Scientist: What surface of the target does the binder cover?

Colleague: A patch of a DUF6894 domain-containing protein from the Rhizobium/Agrobacterium group, spanning an acidic loop, neighbouring strands and one face of a helix.

Scientist: The target is: MTRYFFHISQSGQTVLDHEGDEFASLDDARTNAVKAVRELVAAKIKSGLIILNEHMEVRDEADALRLIISFHEVIEGQLKR

The starting nanobody, numbered sequentially like the target, is: DVQLVESGGGVVQPGGSLRLSCVASGYSISILRIGWYRQAPGKEREKVAHINFSGTEYYADSAKGRFTISRDESKNTVYLQMNSLRPEDTAAYYCRAFDLRTGRVYWGQGTLVTVSS

Colleague: The structures are models, so every effect on binding is a prediction, not a measurement.

Scientist: True or false: I31L/F53H/R101E strengthens binding over the start.

Colleague: True, predicted binding improves. The binder's Leu31 extends its helix packing to the target's Ala43, and His53 adds a backbone hydrogen bond to target Asn32. Glu101 forms a salt bridge with target Lys44, which arginine could not. Any of these may contribute, and this candidate becomes the running best.

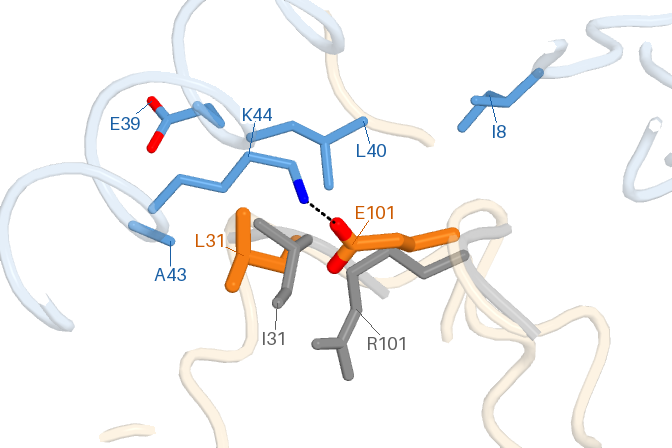
R101E and I31L near target Leu40, Ala43 and Lys44, with old side chains gray, new ones orange and target residues blue. Each close-up shows one of several predicted models, with close polar atoms joined by dashes; some don't hold up in repeat predictions, and the text doesn't count them.

Scientist: What's the likely effect of L31F/N52D/T102V?

Colleague: Likely a large loss. The binder's Asn52 hydrogen-bonded to target Asp21, where aspartate now puts like charges together. Phe31 also leaves the target's Glu39 and Leu40 for Ala43 and Lys44.

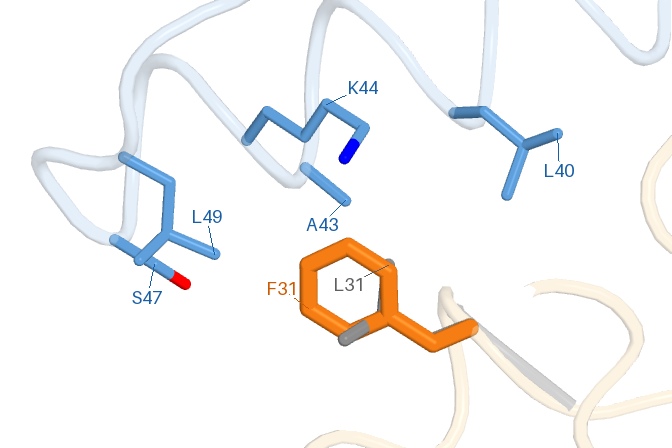
L31F near target Ala43 and Lys44, with the old binder laid onto the new pose.

Scientist: Does L31I/R33D/S54R/T56V help or hurt?

Colleague: It is predicted to hurt badly, with no reliable placement of the binder. Its Arg33, in CDR1, formed salt bridges with target Asp17, Glu19 and Asp21, so aspartate there would plausibly be repelled.

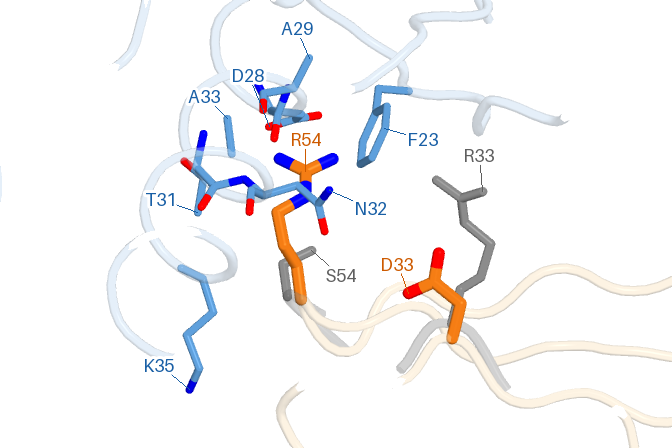
S54R and R33D laid onto the earlier pose, with target Phe23, Thr31 and Asn32.

Scientist: With R33S/S54N/R96K, would the binder hold on more firmly?

Colleague: No, far less firmly in the prediction, and again its position is uncertain. Serine cannot replace Arg33's salt bridges. The binder's Ser54 bonds to target Asn32 and Arg96 bridge to target Glu19 may suffer too.

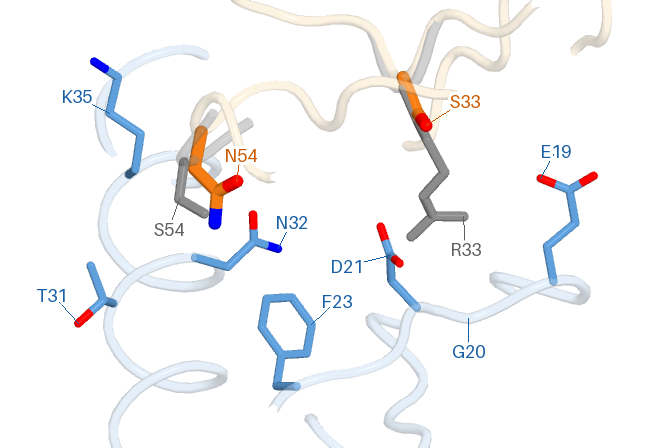
R33S and S54N laid onto the earlier pose, with target Glu19, Asp21 and Asn32.

Scientist: True or false: G103S strengthens binding.

Colleague: True, modelled binding improves. Glycine in CDR3 only grazed target Val15, whereas serine hydrogen-bonds to the backbone of target Leu16, probably anchoring the loop. This lone mutation joins the running best.

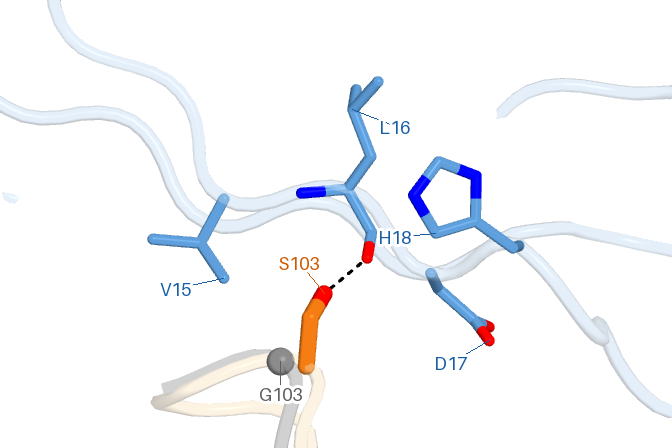
G103S beside target Val15 and Leu16.

Scientist: What should we expect from S30G/L31Y/R96L?

Colleague: Likely a large loss. Tyr31 keeps leucine's contacts, but Gly30 gives up serine's hydrogen bond to target Glu39. Both Leu96 and the binder's unchanged Arg33 lose their bridges to target Glu19, and new contacts there from binder Tyr37 and Lys47 apparently don't compensate.

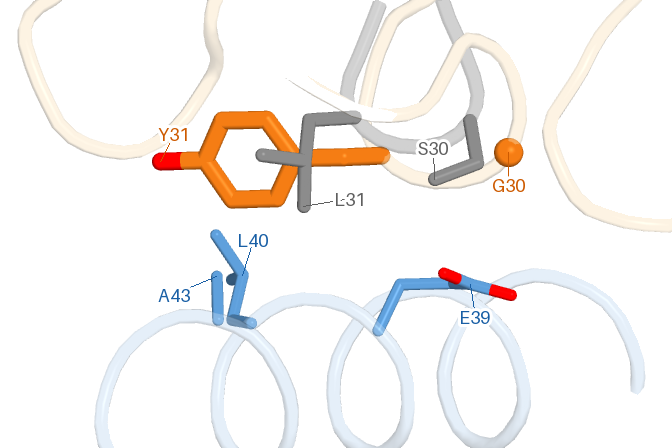
L31Y and S30G near target Glu39, Leu40 and Ala43.

Scientist: Does L32M/H53F/E57T/Y58T help or hurt?

Colleague: The prediction is that it hurts badly. Phe53 keeps histidine's contacts, and the other three positions had little or none. The binder's Asn52 loses its bond to target Asp21, but the contacts don't explain so large a drop.

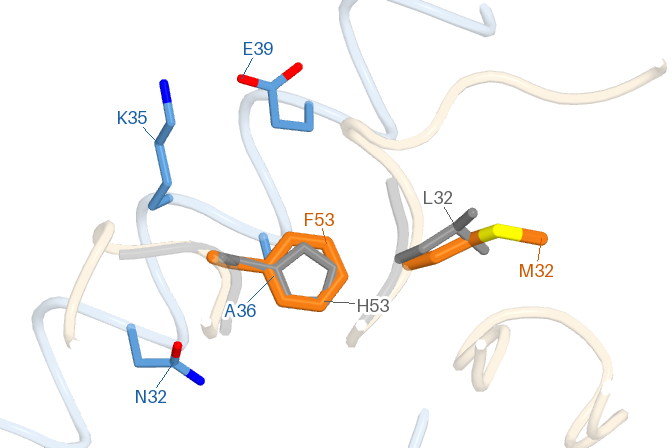
H53F and L32M near target Asn32, Lys35 and Ala36.

Scientist: Would Y58T/F98Y/D99S/R104E give a firmer hold?

Colleague: No, a weaker one is expected. The binder's Tyr98 gains hydrogen bonds to the backbone of target Leu16 and His18, while the other three new residues make no lasting contact. Losing the links from binder Asn52 to target Asp21 and binder Glu101 to target Lys44 may outweigh that gain.

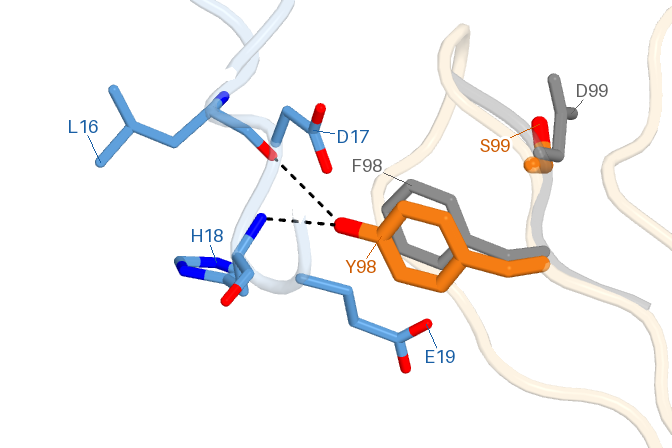
F98Y and D99S near target Leu16, Asp17, His18 and Glu19.

Scientist: True or false: H53F/S54Q/E101R strengthens binding.

Colleague: False; computed binding gets weaker. Phe53 and Gln54 each drop a hydrogen bond to target Asn32, and Arg101 gives up the bridge to target Lys44. The lost polar contacts may be what costs.

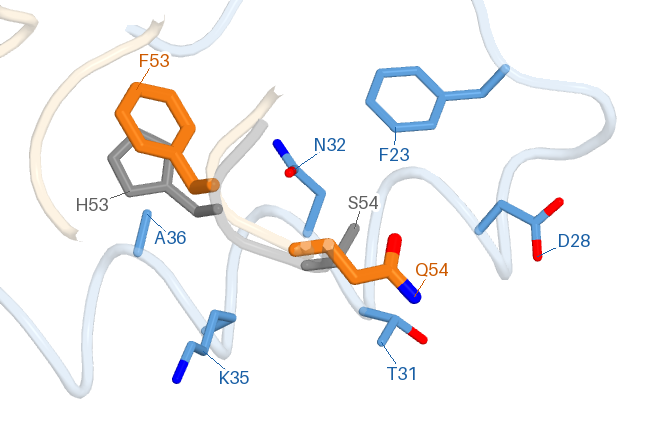
S54Q and H53F near target Thr31, Asn32 and Ala36.

Scientist: What's the likely effect of L31I/H53F/S103G?

Colleague: Likely a loss. All three restore starting residues. Ile31 no longer reaches target Ala43, and Gly103 loses the bond to target Leu16, consistent with serine's earlier benefit.

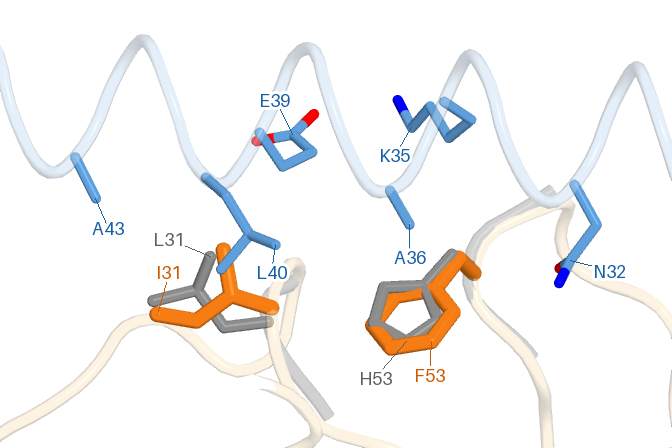
L31I and H53F along target Ala36, Glu39, Leu40 and Ala43.

Scientist: Does L31I/N52Y/F98Y/V105F help or hurt?

Colleague: It hurts badly in the model. Tyr52 trades asparagine's hydrogen bond to target Asp21 for packing and a bond to target Glu22's backbone, and may be too bulky here. Ile31 again misses target Ala43. Tyr98's bond to target His18 and Phe105's packing against target Glu19 don't rescue the candidate.

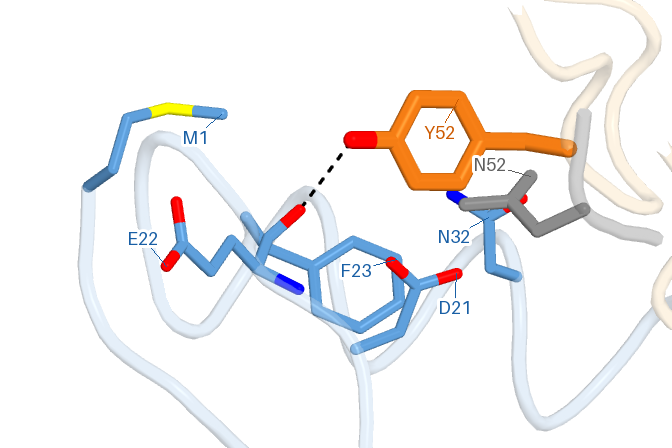
N52Y near target Asp21, Glu22 and Phe23.

Scientist: With S30R/H50R/S54R/F98E, would the binder grip more firmly?

Colleague: No, the predicted grip is far weaker, and the binder shifts. The new arginines all find acidic partners, but its Arg33 loses the bridges to target Asp17 and Glu19, and Glu98 gives up phenylalanine's packing against both. Placement of charge seems to matter more than amount.

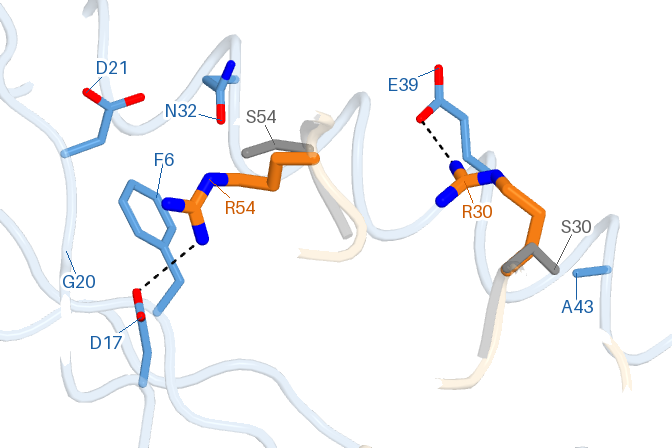
S54R and S30R near target Asp17 and Glu39, with the old binder laid onto the new pose.

Scientist: True or false: V105T strengthens binding.

Colleague: False; predicted binding is essentially unchanged. Valine only brushed target Glu19 and threonine makes no lasting contact, so little seems at stake. Valine stays.

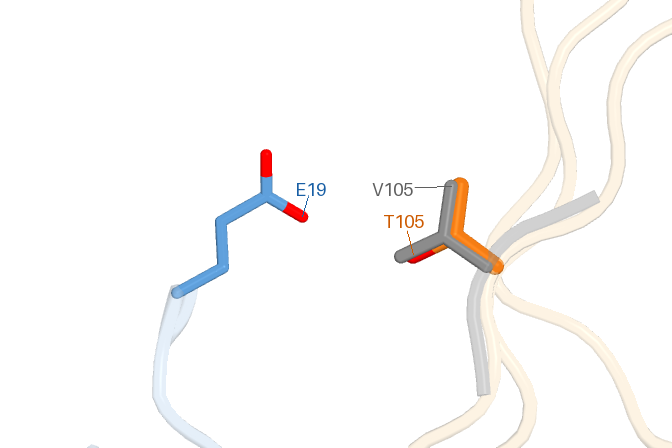
V105T near target Glu19.

Scientist: What's the likely effect of L100N?

Colleague: Likely a large loss. The binder's Leu100, in CDR3, packed against target Phe6 and Asp17. Asparagine is similar in size but polar, and offers just a hydrogen bond to Phe6's backbone. This lone mutation suggests that hydrophobic packing matters here.

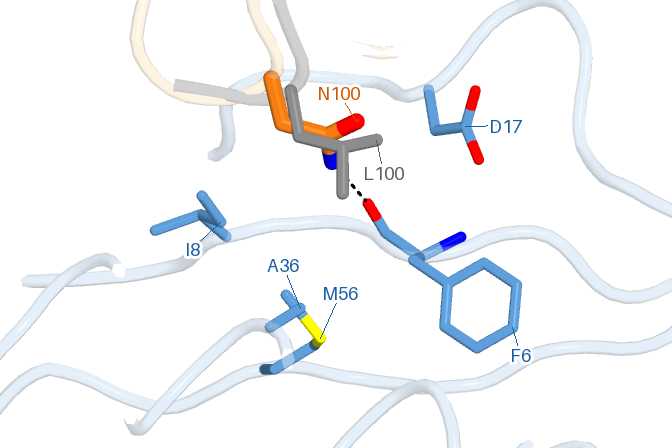
L100N near target Phe6, Ile8 and Asp17.

Scientist: Does G55D/F98Y/D99S/T102Y help or hurt?

Colleague: It is predicted to help, and all four enter the running best. Tyr98 keeps phenylalanine's packing on target Asp17 and Glu19 while bonding to the backbone of target Leu16 and His18. The binder's Ser103 also bonds to His18, though its Glu101 loses the bridge to target Lys44. The other three new residues make little or no contact. Tyr98 appeared in two weaker candidates too, so the credit belongs to the combination.

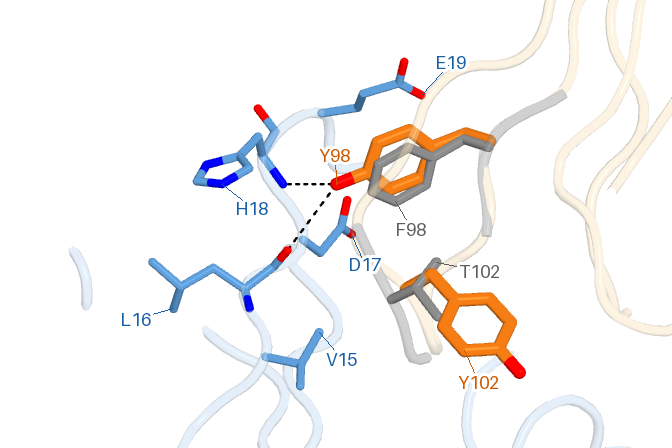
F98Y and T102Y along target Val15 through Glu19.

Scientist: Would R33H/S54E/Y98N give a firmer hold?

Colleague: No, a far weaker one is predicted, without a dependable binding position. Histidine is shorter than arginine and mostly neutral, so probably cannot bridge the target's three acids. Glu54 and Asn98 also replace residues that gripped the target's helix and loop.

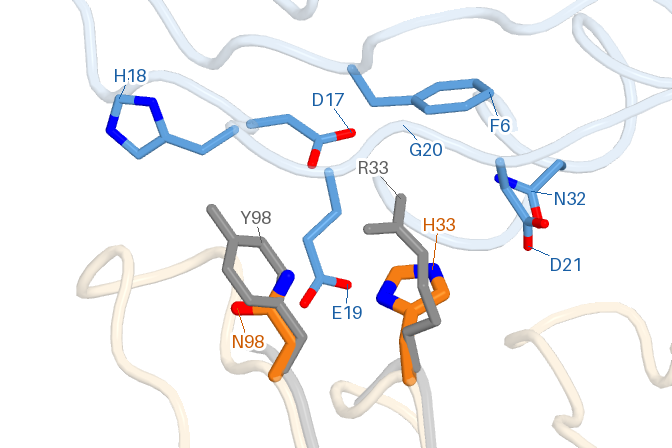
R33H and Y98N laid onto the earlier pose, with target Asp17, Glu19 and Asp21.

Scientist: Which design is best overall?

Colleague: The one carrying I31L/F53H/G55D/F98Y/D99S/R101E/T102Y/G103S, predicted to bind far better than the start, with a confidently modelled interface.

Its sequence is: DVQLVESGGGVVQPGGSLRLSCVASGYSISLLRIGWYRQAPGKEREKVAHINHSDTEYYADSAKGRFTISRDESKNTVYLQMNSLRPEDTAAYYCRAYSLEYSRVYWGQGTLVTVSS

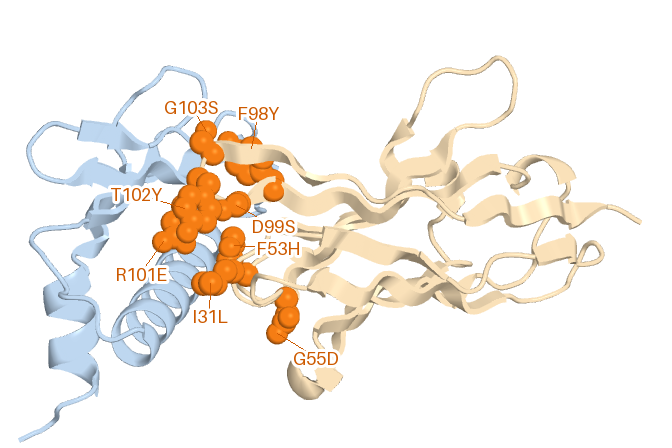
The final complex, target pale blue and binder pale orange, with side chains that differ from the start as orange spheres.

Scientist: So what does this target want from a binder?

Colleague: The predictions favor the binder's Arg33 and Arg96 facing the target's acidic stretch, with His50 and Asn52 hydrogen-bonding to target Asp21. Against the helix, they favor small polar Ser30 and Ser54, aliphatic Leu31, and His53. In CDR3, they favor hydrophobic Leu100 against target Phe6, with Tyr98 and Ser103 offering hydroxyls to the loop's backbone.

They disfavor a polar residue at binder position 100. They also argue against replacing the binder's Arg33 or Arg96, enlarging its Ser54, or putting acid or bulk at its position 52, although those mutations always come in groups, so their individual costs remain uncertain.